The target is a BolA family transcriptional regulator. The site is a helix near its N-terminus, together with the short loop and strand that follow, and the binder is a nanobody that reaches it with all three CDR loops.

Target sequence: MTITEELTARLTEAFAPSELRVVNDSHRHAGHSGDDGSGESHFSVRIRAASLAAMGRVDRHRAVQRALGDLNSRIHALALDIG

Starting nanobody: EVQLVESGGGLVQPGGSLRLSCAASGFTFSLSIMSWVRQAPGKGLEWIGRIGVFGRTEYNPSLKSLVTISRDNSKNTLYLQMNSLRAEDTATYYCATQVLLPDTSLFKDYWGQGTTVTVSS

Structure prediction before any mutation:
Amino acid sequence: MTITEELTARLTEAFAPSELRVVNDSHRHAGHSGDDGSGESHFSVRIRAASLAAMGRVDRHRAVQRALGDLNSRIHALALDIG
Amino acid sequence: EVQLVESGGGLVQPGGSLRLSCAASGFTFSLSIMSWVRQAPGKGLEWIGRIGVFGRTEYNPSLKSLVTISRDNSKNTLYLQMNSLRAEDTATYYCATQVLLPDTSLFKDYWGQGTTVTVSS
């Protein structure tokens, strides 16, 4: 599984979202600090789910980080837009 | 196009067993949560259970002892094993899923046409 597929699978199973967009942004960061040359270092996620929308801002971020588990250590930069 | 096609229904005697299949196409089956739902004649929809991307199952507590949901991602097929069937299990059985549409980033519901199980002596 690619990291895009793993992000999609874990977030779908955890939150049953109404909207989910996962974008690999690694090409915008090639040759910069933190680029490992894998093409899988930088990601952006937009997620909308009723359970997440019911949480406060800090709790949303914590819940998403828990759902990603060990995947967090495999991604250099992850931008989250949670609602 | 997304398609879900159930099969394996038919007439079975009380106490018998039956395995239903749901052949899936037109979406990434291995990344989708899959569900079984049934509808007895003249009744509402009854949720049977679901199987997650990583194989974790959840069941309707009233049916948990009678059913087993499994998936084979290499065949794009969802299964429902039913045991110890009773007349009250007579129903049309549907598979269902929510598919992430890449263009909109939204989930859309898809249902199969159903397969009919009749439990009768």
């Amino acid at each position: 599984m690619t990291i895009t597929e793993e992000l999609t699978a874990r977030l779908t199973e955890a939150f049953a979202p109404s909207e989910l967009r996962v974008v690999n942004d690694s090409h915008r960061h090639a040759g910069h600090s933190g680029d490992d040359g894998s093409g899988e270092s930088h990601f952006s996620v937009r997620i909308r789910a009723a359970s997440l929308a019911a949480m406060g801002r800090v709790d949303r971020h914590r819940a998403v980080q828990r759902a990603l588990g060990d995947l967090n250590s495999r991604i250099h930069a992850l931008a989250l837009d949670i609602g | 196009e997304v398609q879900l096609v159930e099969s394996g229904g038919g007439l079975v005697q009380p106490g018998g067993s039956l395995r239903l299949s749901c052949a899936a196409s037109g979406f990434t089956f291995s990344l989708s949560i899959m569900s079984w739902v049934r509808q007895a004649p003249g009744k509402g929809l009854e949720w049977i259970g679901r199987i997650g991307v990583f194989g974790r199952t959840e069941y309707n507590p009233s049916l948990k002892s009678l059913v087993t949901i499994s998936r084979d991602n290499s065949k794009n097929t969802l299964y429902l094993q039913m045991n110890s069937l009773r007349a009250e299990d007579t129903a049309t059985y549907y598979c269902a899923t929510q598919v992430l549409l890449p263009d909109t980033s939204l989930f859309k519901d898809y249902w199969g046409q159903g397969t009919t199980v009749t439990v009768s002596s």

All structures and outcomes here are computed predictions, and none has been measured. Residues are numbered sequentially along each chain, not by an antibody scheme. Substitutions are always in the nanobody, and each candidate is compared with the working design, the best one so far.

## Changes in two loops

What does G52L/R56Y/L106S do? It comes out behind in the prediction. In CDR2, G52 and R56 originally graze the target's E13, while L106 in CDR3 rests against the target's E19. The candidate has no reliable pose, so contacts cannot show which substitution matters.

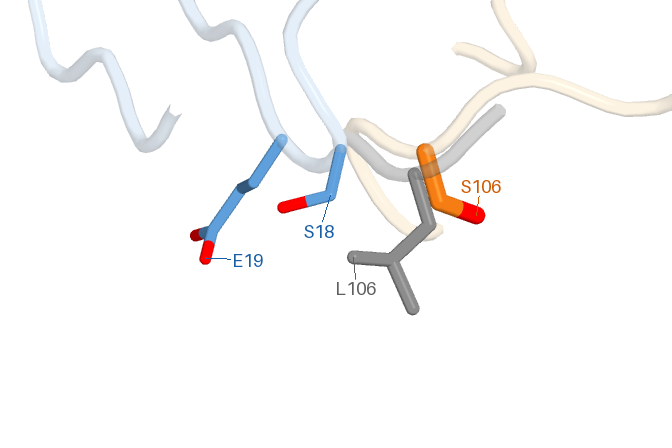
L106S beside target S18 and E19, with the old side chain gray, the new one orange and target residues blue. Here and below, any dashes link polar atoms that lie close in one sampled model; the text counts only contacts that most of the models share.

## Leucine at 54

How does F54L fare in CDR2? The prediction puts it behind. F54 lies against A9 and R10 of the target helix, and the leucine version cannot be placed with confidence. The smaller side chain may offer too little packing surface in this version of the loop.

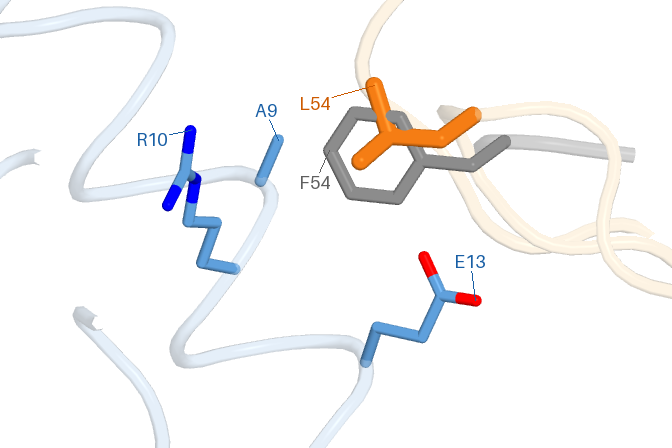
F54L with target A9, R10 and E13.

## Lysine at 54

And F54K? This candidate comes out far behind, without a dependable pose. Lysine would bring a positive charge to where the ring meets the target's A9 and R10, plausibly sacrificing nonpolar packing and repelling the arginine.

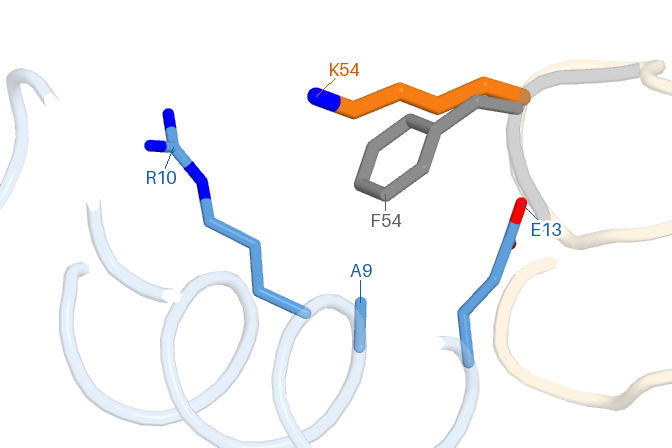
F54K laid onto the earlier pose, near target A9, R10 and E13.

## Along the strand

What happens with S105F/F107I in CDR3? It lands far behind in the prediction. The backbones of S105 and F107 hydrogen-bond to those of target L20 and S18, and the F107 ring covers target T12, P17, S18 and L20. No trustworthy pose remains, and either substitution could be disturbing this strand pairing.

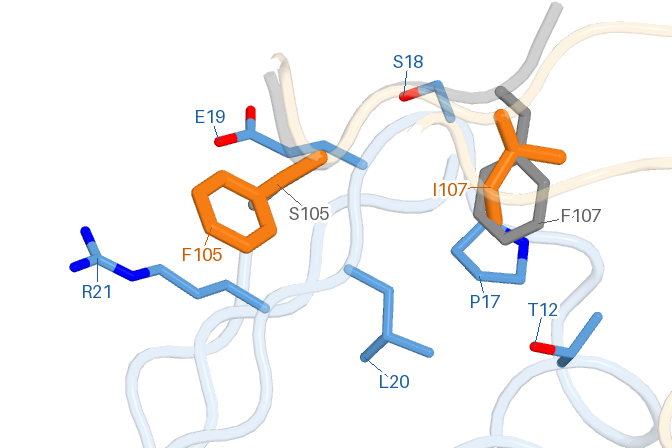
S105F/F107I with target T12 and P17 through R21.

## Arginine at 106

Does L106R change anything? It comes out level, so leucine stays. L106 leans on the target's E19, whereas arginine only brushes S18 and E19 there, forming no salt bridge despite the opposite charges. This side chain's packing seems to matter little.

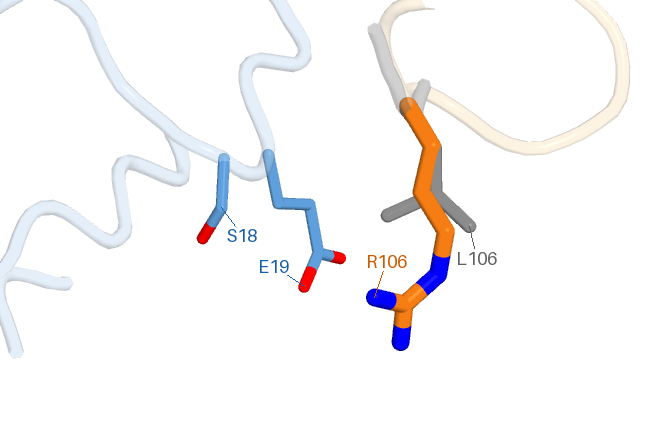
L106R next to target S18 and E19.

## Facing the helix

Where does L31I/F54R/R56L land? Far behind the working design, with no clear pose. Beforehand, L31 in CDR1 touches target E5, F54 covers target A9 and R10, and R56 skims target E13. A positive charge at 54 is a suspect, given F54K, but is not isolated here.

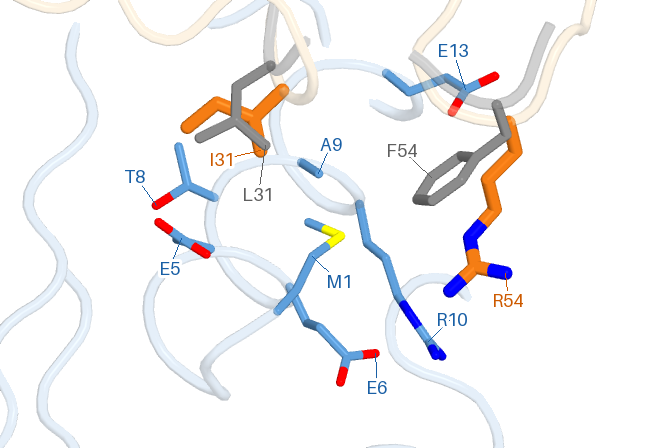
L31I and F54R near target E5, A9, R10 and E13.

## Proline at 53

What comes of V53P in CDR2? It comes out ahead in the prediction and becomes the working design. Valine contacts target A9 and makes a backbone hydrogen bond to target E13. Proline has no backbone NH to donate, and instead packs against both.

Around it, G55 gains a backbone hydrogen bond to target E13, F54 settles against the same glutamate, and I33 reaches target A16, although F107 leaves target T12. Proline may hold the loop in a shape that cups E13.

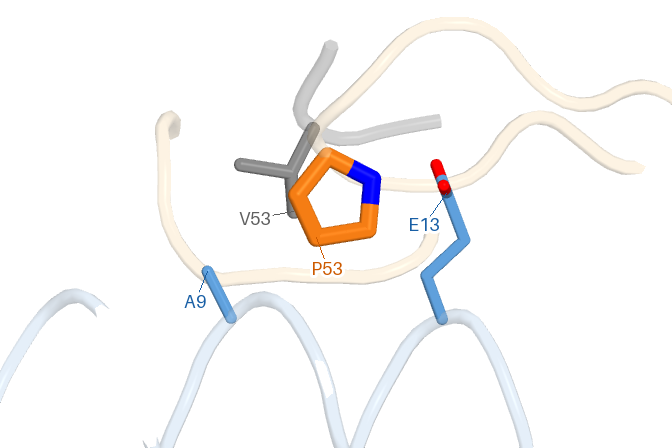
V53P with target A9 and E13.

## Neighbors in CDR2

How about G52N/P53K? The pair falls far behind, and its placement is uncertain. It removes the proline lying against target A9 and E13 and adds a side chain where glycine just reaches that glutamate. Lost rigidity or crowding could be responsible.

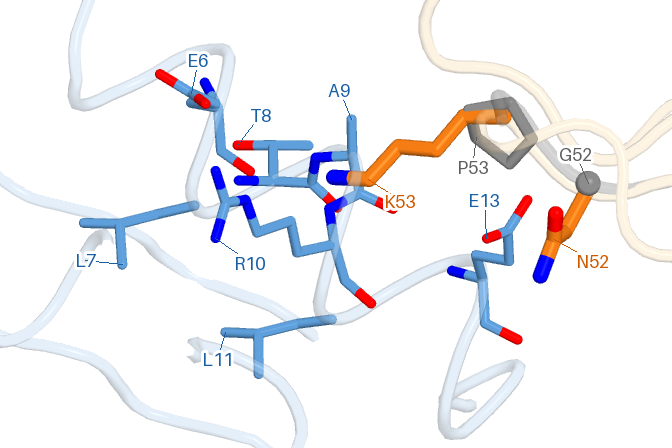
G52N/P53K laid onto the earlier pose, with target E6 through L11 and E13.

## Three nonpolar positions

What follows from F54M/L106F/F107E? The prediction places it far behind, with no settled pose. F54 had covered the target helix, L106 target E19, and F107 target P17 through L20. Glutamate at 107 may be repelled by the target's E19, though the three effects cannot be separated.

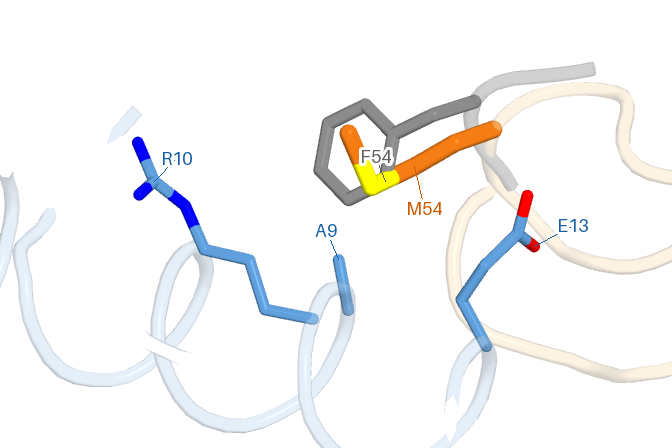
F54M beside target A9, R10 and E13.

## Around the helix end

How does I33L/G52A/R56N compare? It comes out far behind. L33 keeps isoleucine's contacts with target T12 and A16, and A52 presses on target E13, which glycine only grazed. N56 retains a backbone hydrogen bond to E13 but loses arginine's packing and its bond to that residue's backbone.

G55 also loses its bond to E13, and S105 trades packing on target R21 for a hydrogen bond to target E19. A disturbed fit around E13 is one plausible explanation.

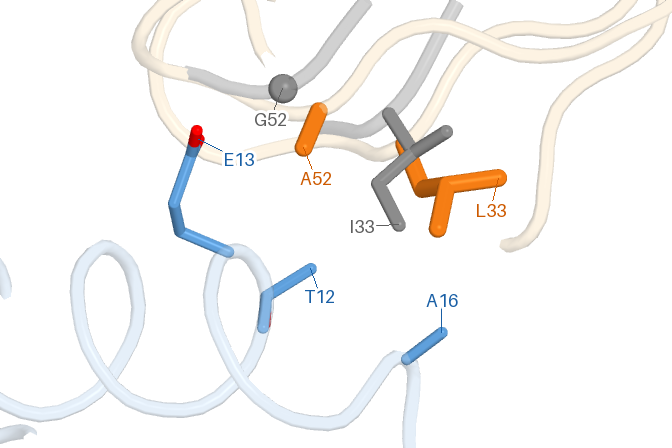
I33L and G52A with target T12, E13 and A16.

## Aromatics at 31 and 53

What does L31H/P53Y bring? A candidate far behind in the prediction, and one that cannot be reliably positioned. L31 had rested on target E5 and A9, and P53 on target A9 and E13. Aromatic rings may be too bulky this close to the helix.

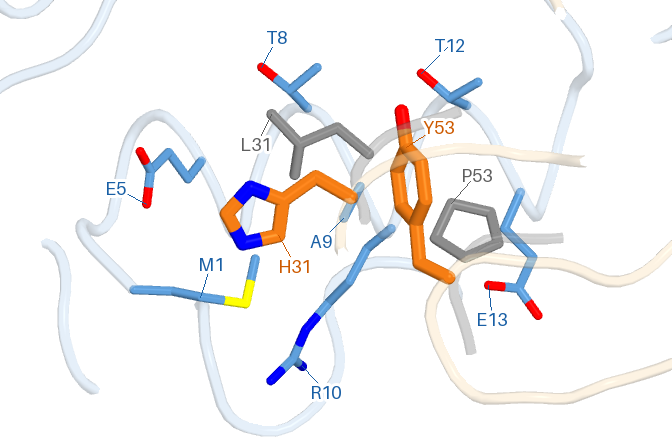
L31H/P53Y near target E5, A9, T12 and E13.

## Valine at 33

Does one carbon matter in I33V? The candidate comes out behind. Isoleucine spans target T12 and A16, while valine reaches only T12. L31 picks up target M1, but that apparently does not compensate.

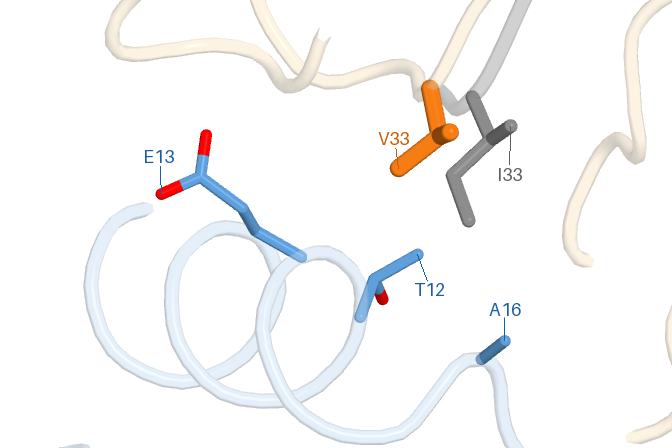
I33V with target T12, E13 and A16.

## Lysine at 30

What about S30K in CDR1? It moves ahead in the prediction and is carried forward. Serine has no consistent contact with the target, whereas the longer, positively charged lysine forms a salt bridge with target E5. That added pairing at the edge of the site probably explains the gain.

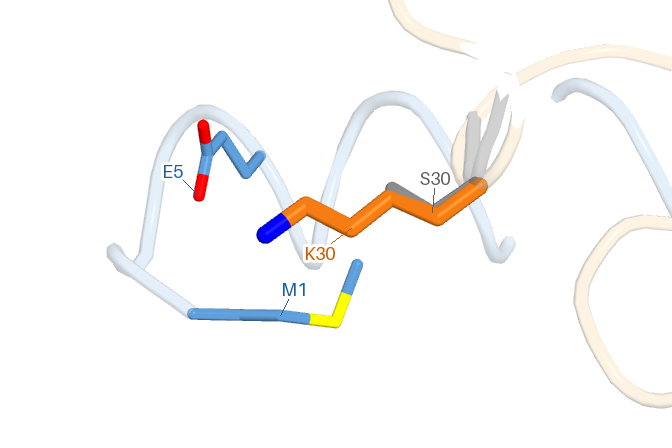
S30K beside target M1 and E5.

## Near the loop and strand

Where does R50Y/S105L/F107Q end up? Far behind. Y50 packs against target A16, which arginine hardly reached. L105 touches target R21 and R46 but lacks serine's backbone bond to target L20, and Q107 keeps only S18 of the target stretch P17 through L20. G55 also lets go of target E13. The losses likely outweigh the new packing.

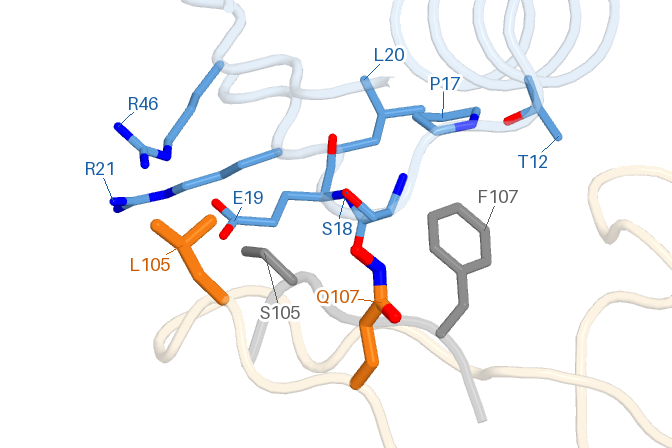
S105L and F107Q with target T12, P17 through R21, and R46.

## Isoleucine at 105

How does S105I do alone? It comes out behind. Isoleucine preserves serine's backbone bond to target L20 and contact with target R21, and adds target R46. The contacts do not explain the setback.

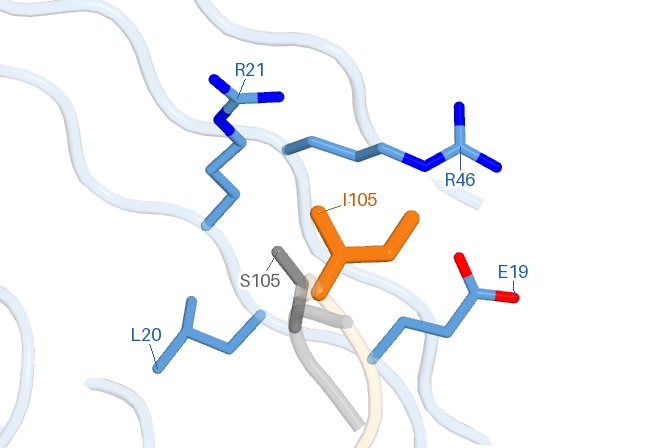
S105I near target E19, L20, R21 and R46.

## Two smaller residues

What happens with F54L/S105G? The pair comes out ahead in the prediction, and both are kept. L54 preserves the packing on target A9, R10 and E13 and the backbone bond to E13. G105 gives up target R21 but still pairs with the backbone of target L20. L31 gains target T8 and P53 target T12, while G55 loses its bond to E13.

F54L alone was behind in the starting design, so context matters. G105, or the P53 and K30 acquired since, might account for the difference.

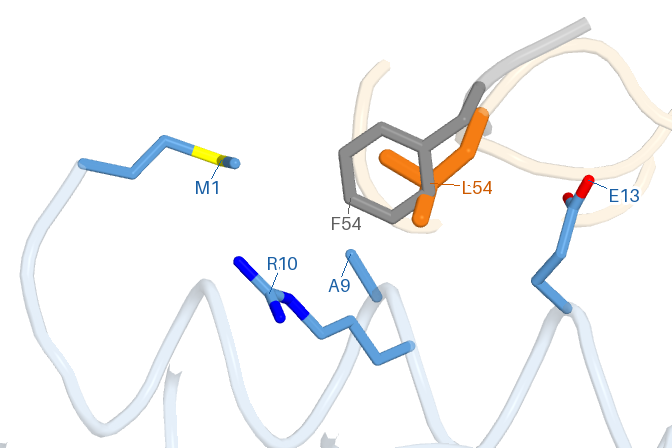
F54L with target M1, A9, R10 and E13.

## CDR1 and CDR3 together

How does L31I/F107Y/D109P fare? It comes out ahead and becomes the working design. I31 keeps target E5 and T8 but drops A9, and Y107 keeps target P17, S18 and E19 but drops L20. Position 109 has no lasting target contact before or after, and G55 regains its bond to target E13. Proline might stiffen CDR3, but no single substitution can take the credit.

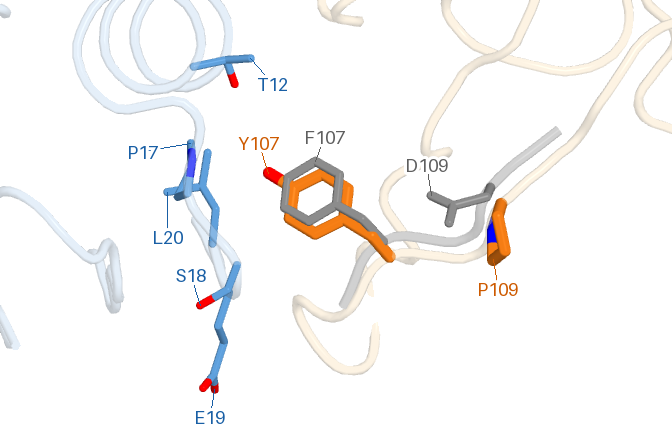
F107Y and D109P with target T12 and P17 through L20.

## What this target wants

The best design carries S30K/L31I/V53P/F54L/S105G/F107Y/D109P. It comes out far ahead of the start, with a confidently predicted interface.

Final nanobody: EVQLVESGGGLVQPGGSLRLSCAASGFTFKISIMSWVRQAPGKGLEWIGRIGPLGRTEYNPSLKSLVTISRDNSKNTLYLQMNSLRAEDTATYYCATQVLLPDTGLYKPYWGQGTTVTVSS

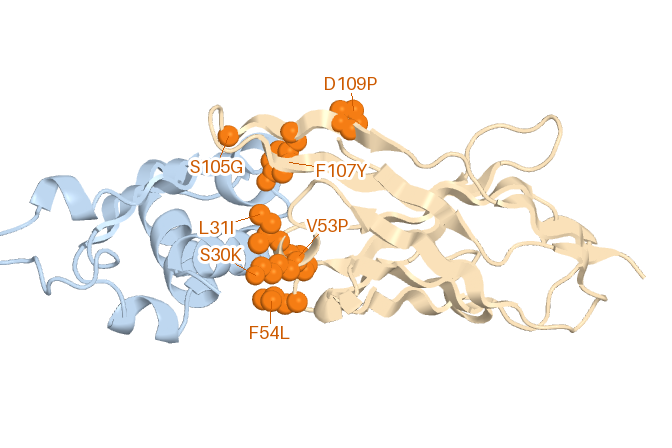
The final complex, with the target pale blue, the binder pale orange and side chains that differ from the start as orange spheres.

Along the helix, the predictions favor lysine at binder position 30 to pair with target E5, an aliphatic residue at 31, and isoleucine at 33 to span target T12 and A16. In CDR2 they favor proline at 53 and a nonpolar residue at 54, phenylalanine or leucine depending on context. The backbone of 54 through 56 holds target E13, with G52 and R56 retained.

Along the strand, they favor a small residue at binder position 105 whose backbone pairs with target L20, with L100 packing alongside, and an aromatic ring at 107 over target P17 through E19. Position 106 accepts leucine or arginine.

The predictions argue against positive charge at 54, a shorter side chain at 33 and bulk at 105. Large residues at 53 and nonaromatic ones at 107 also look unfavorable, though these appear only alongside other substitutions.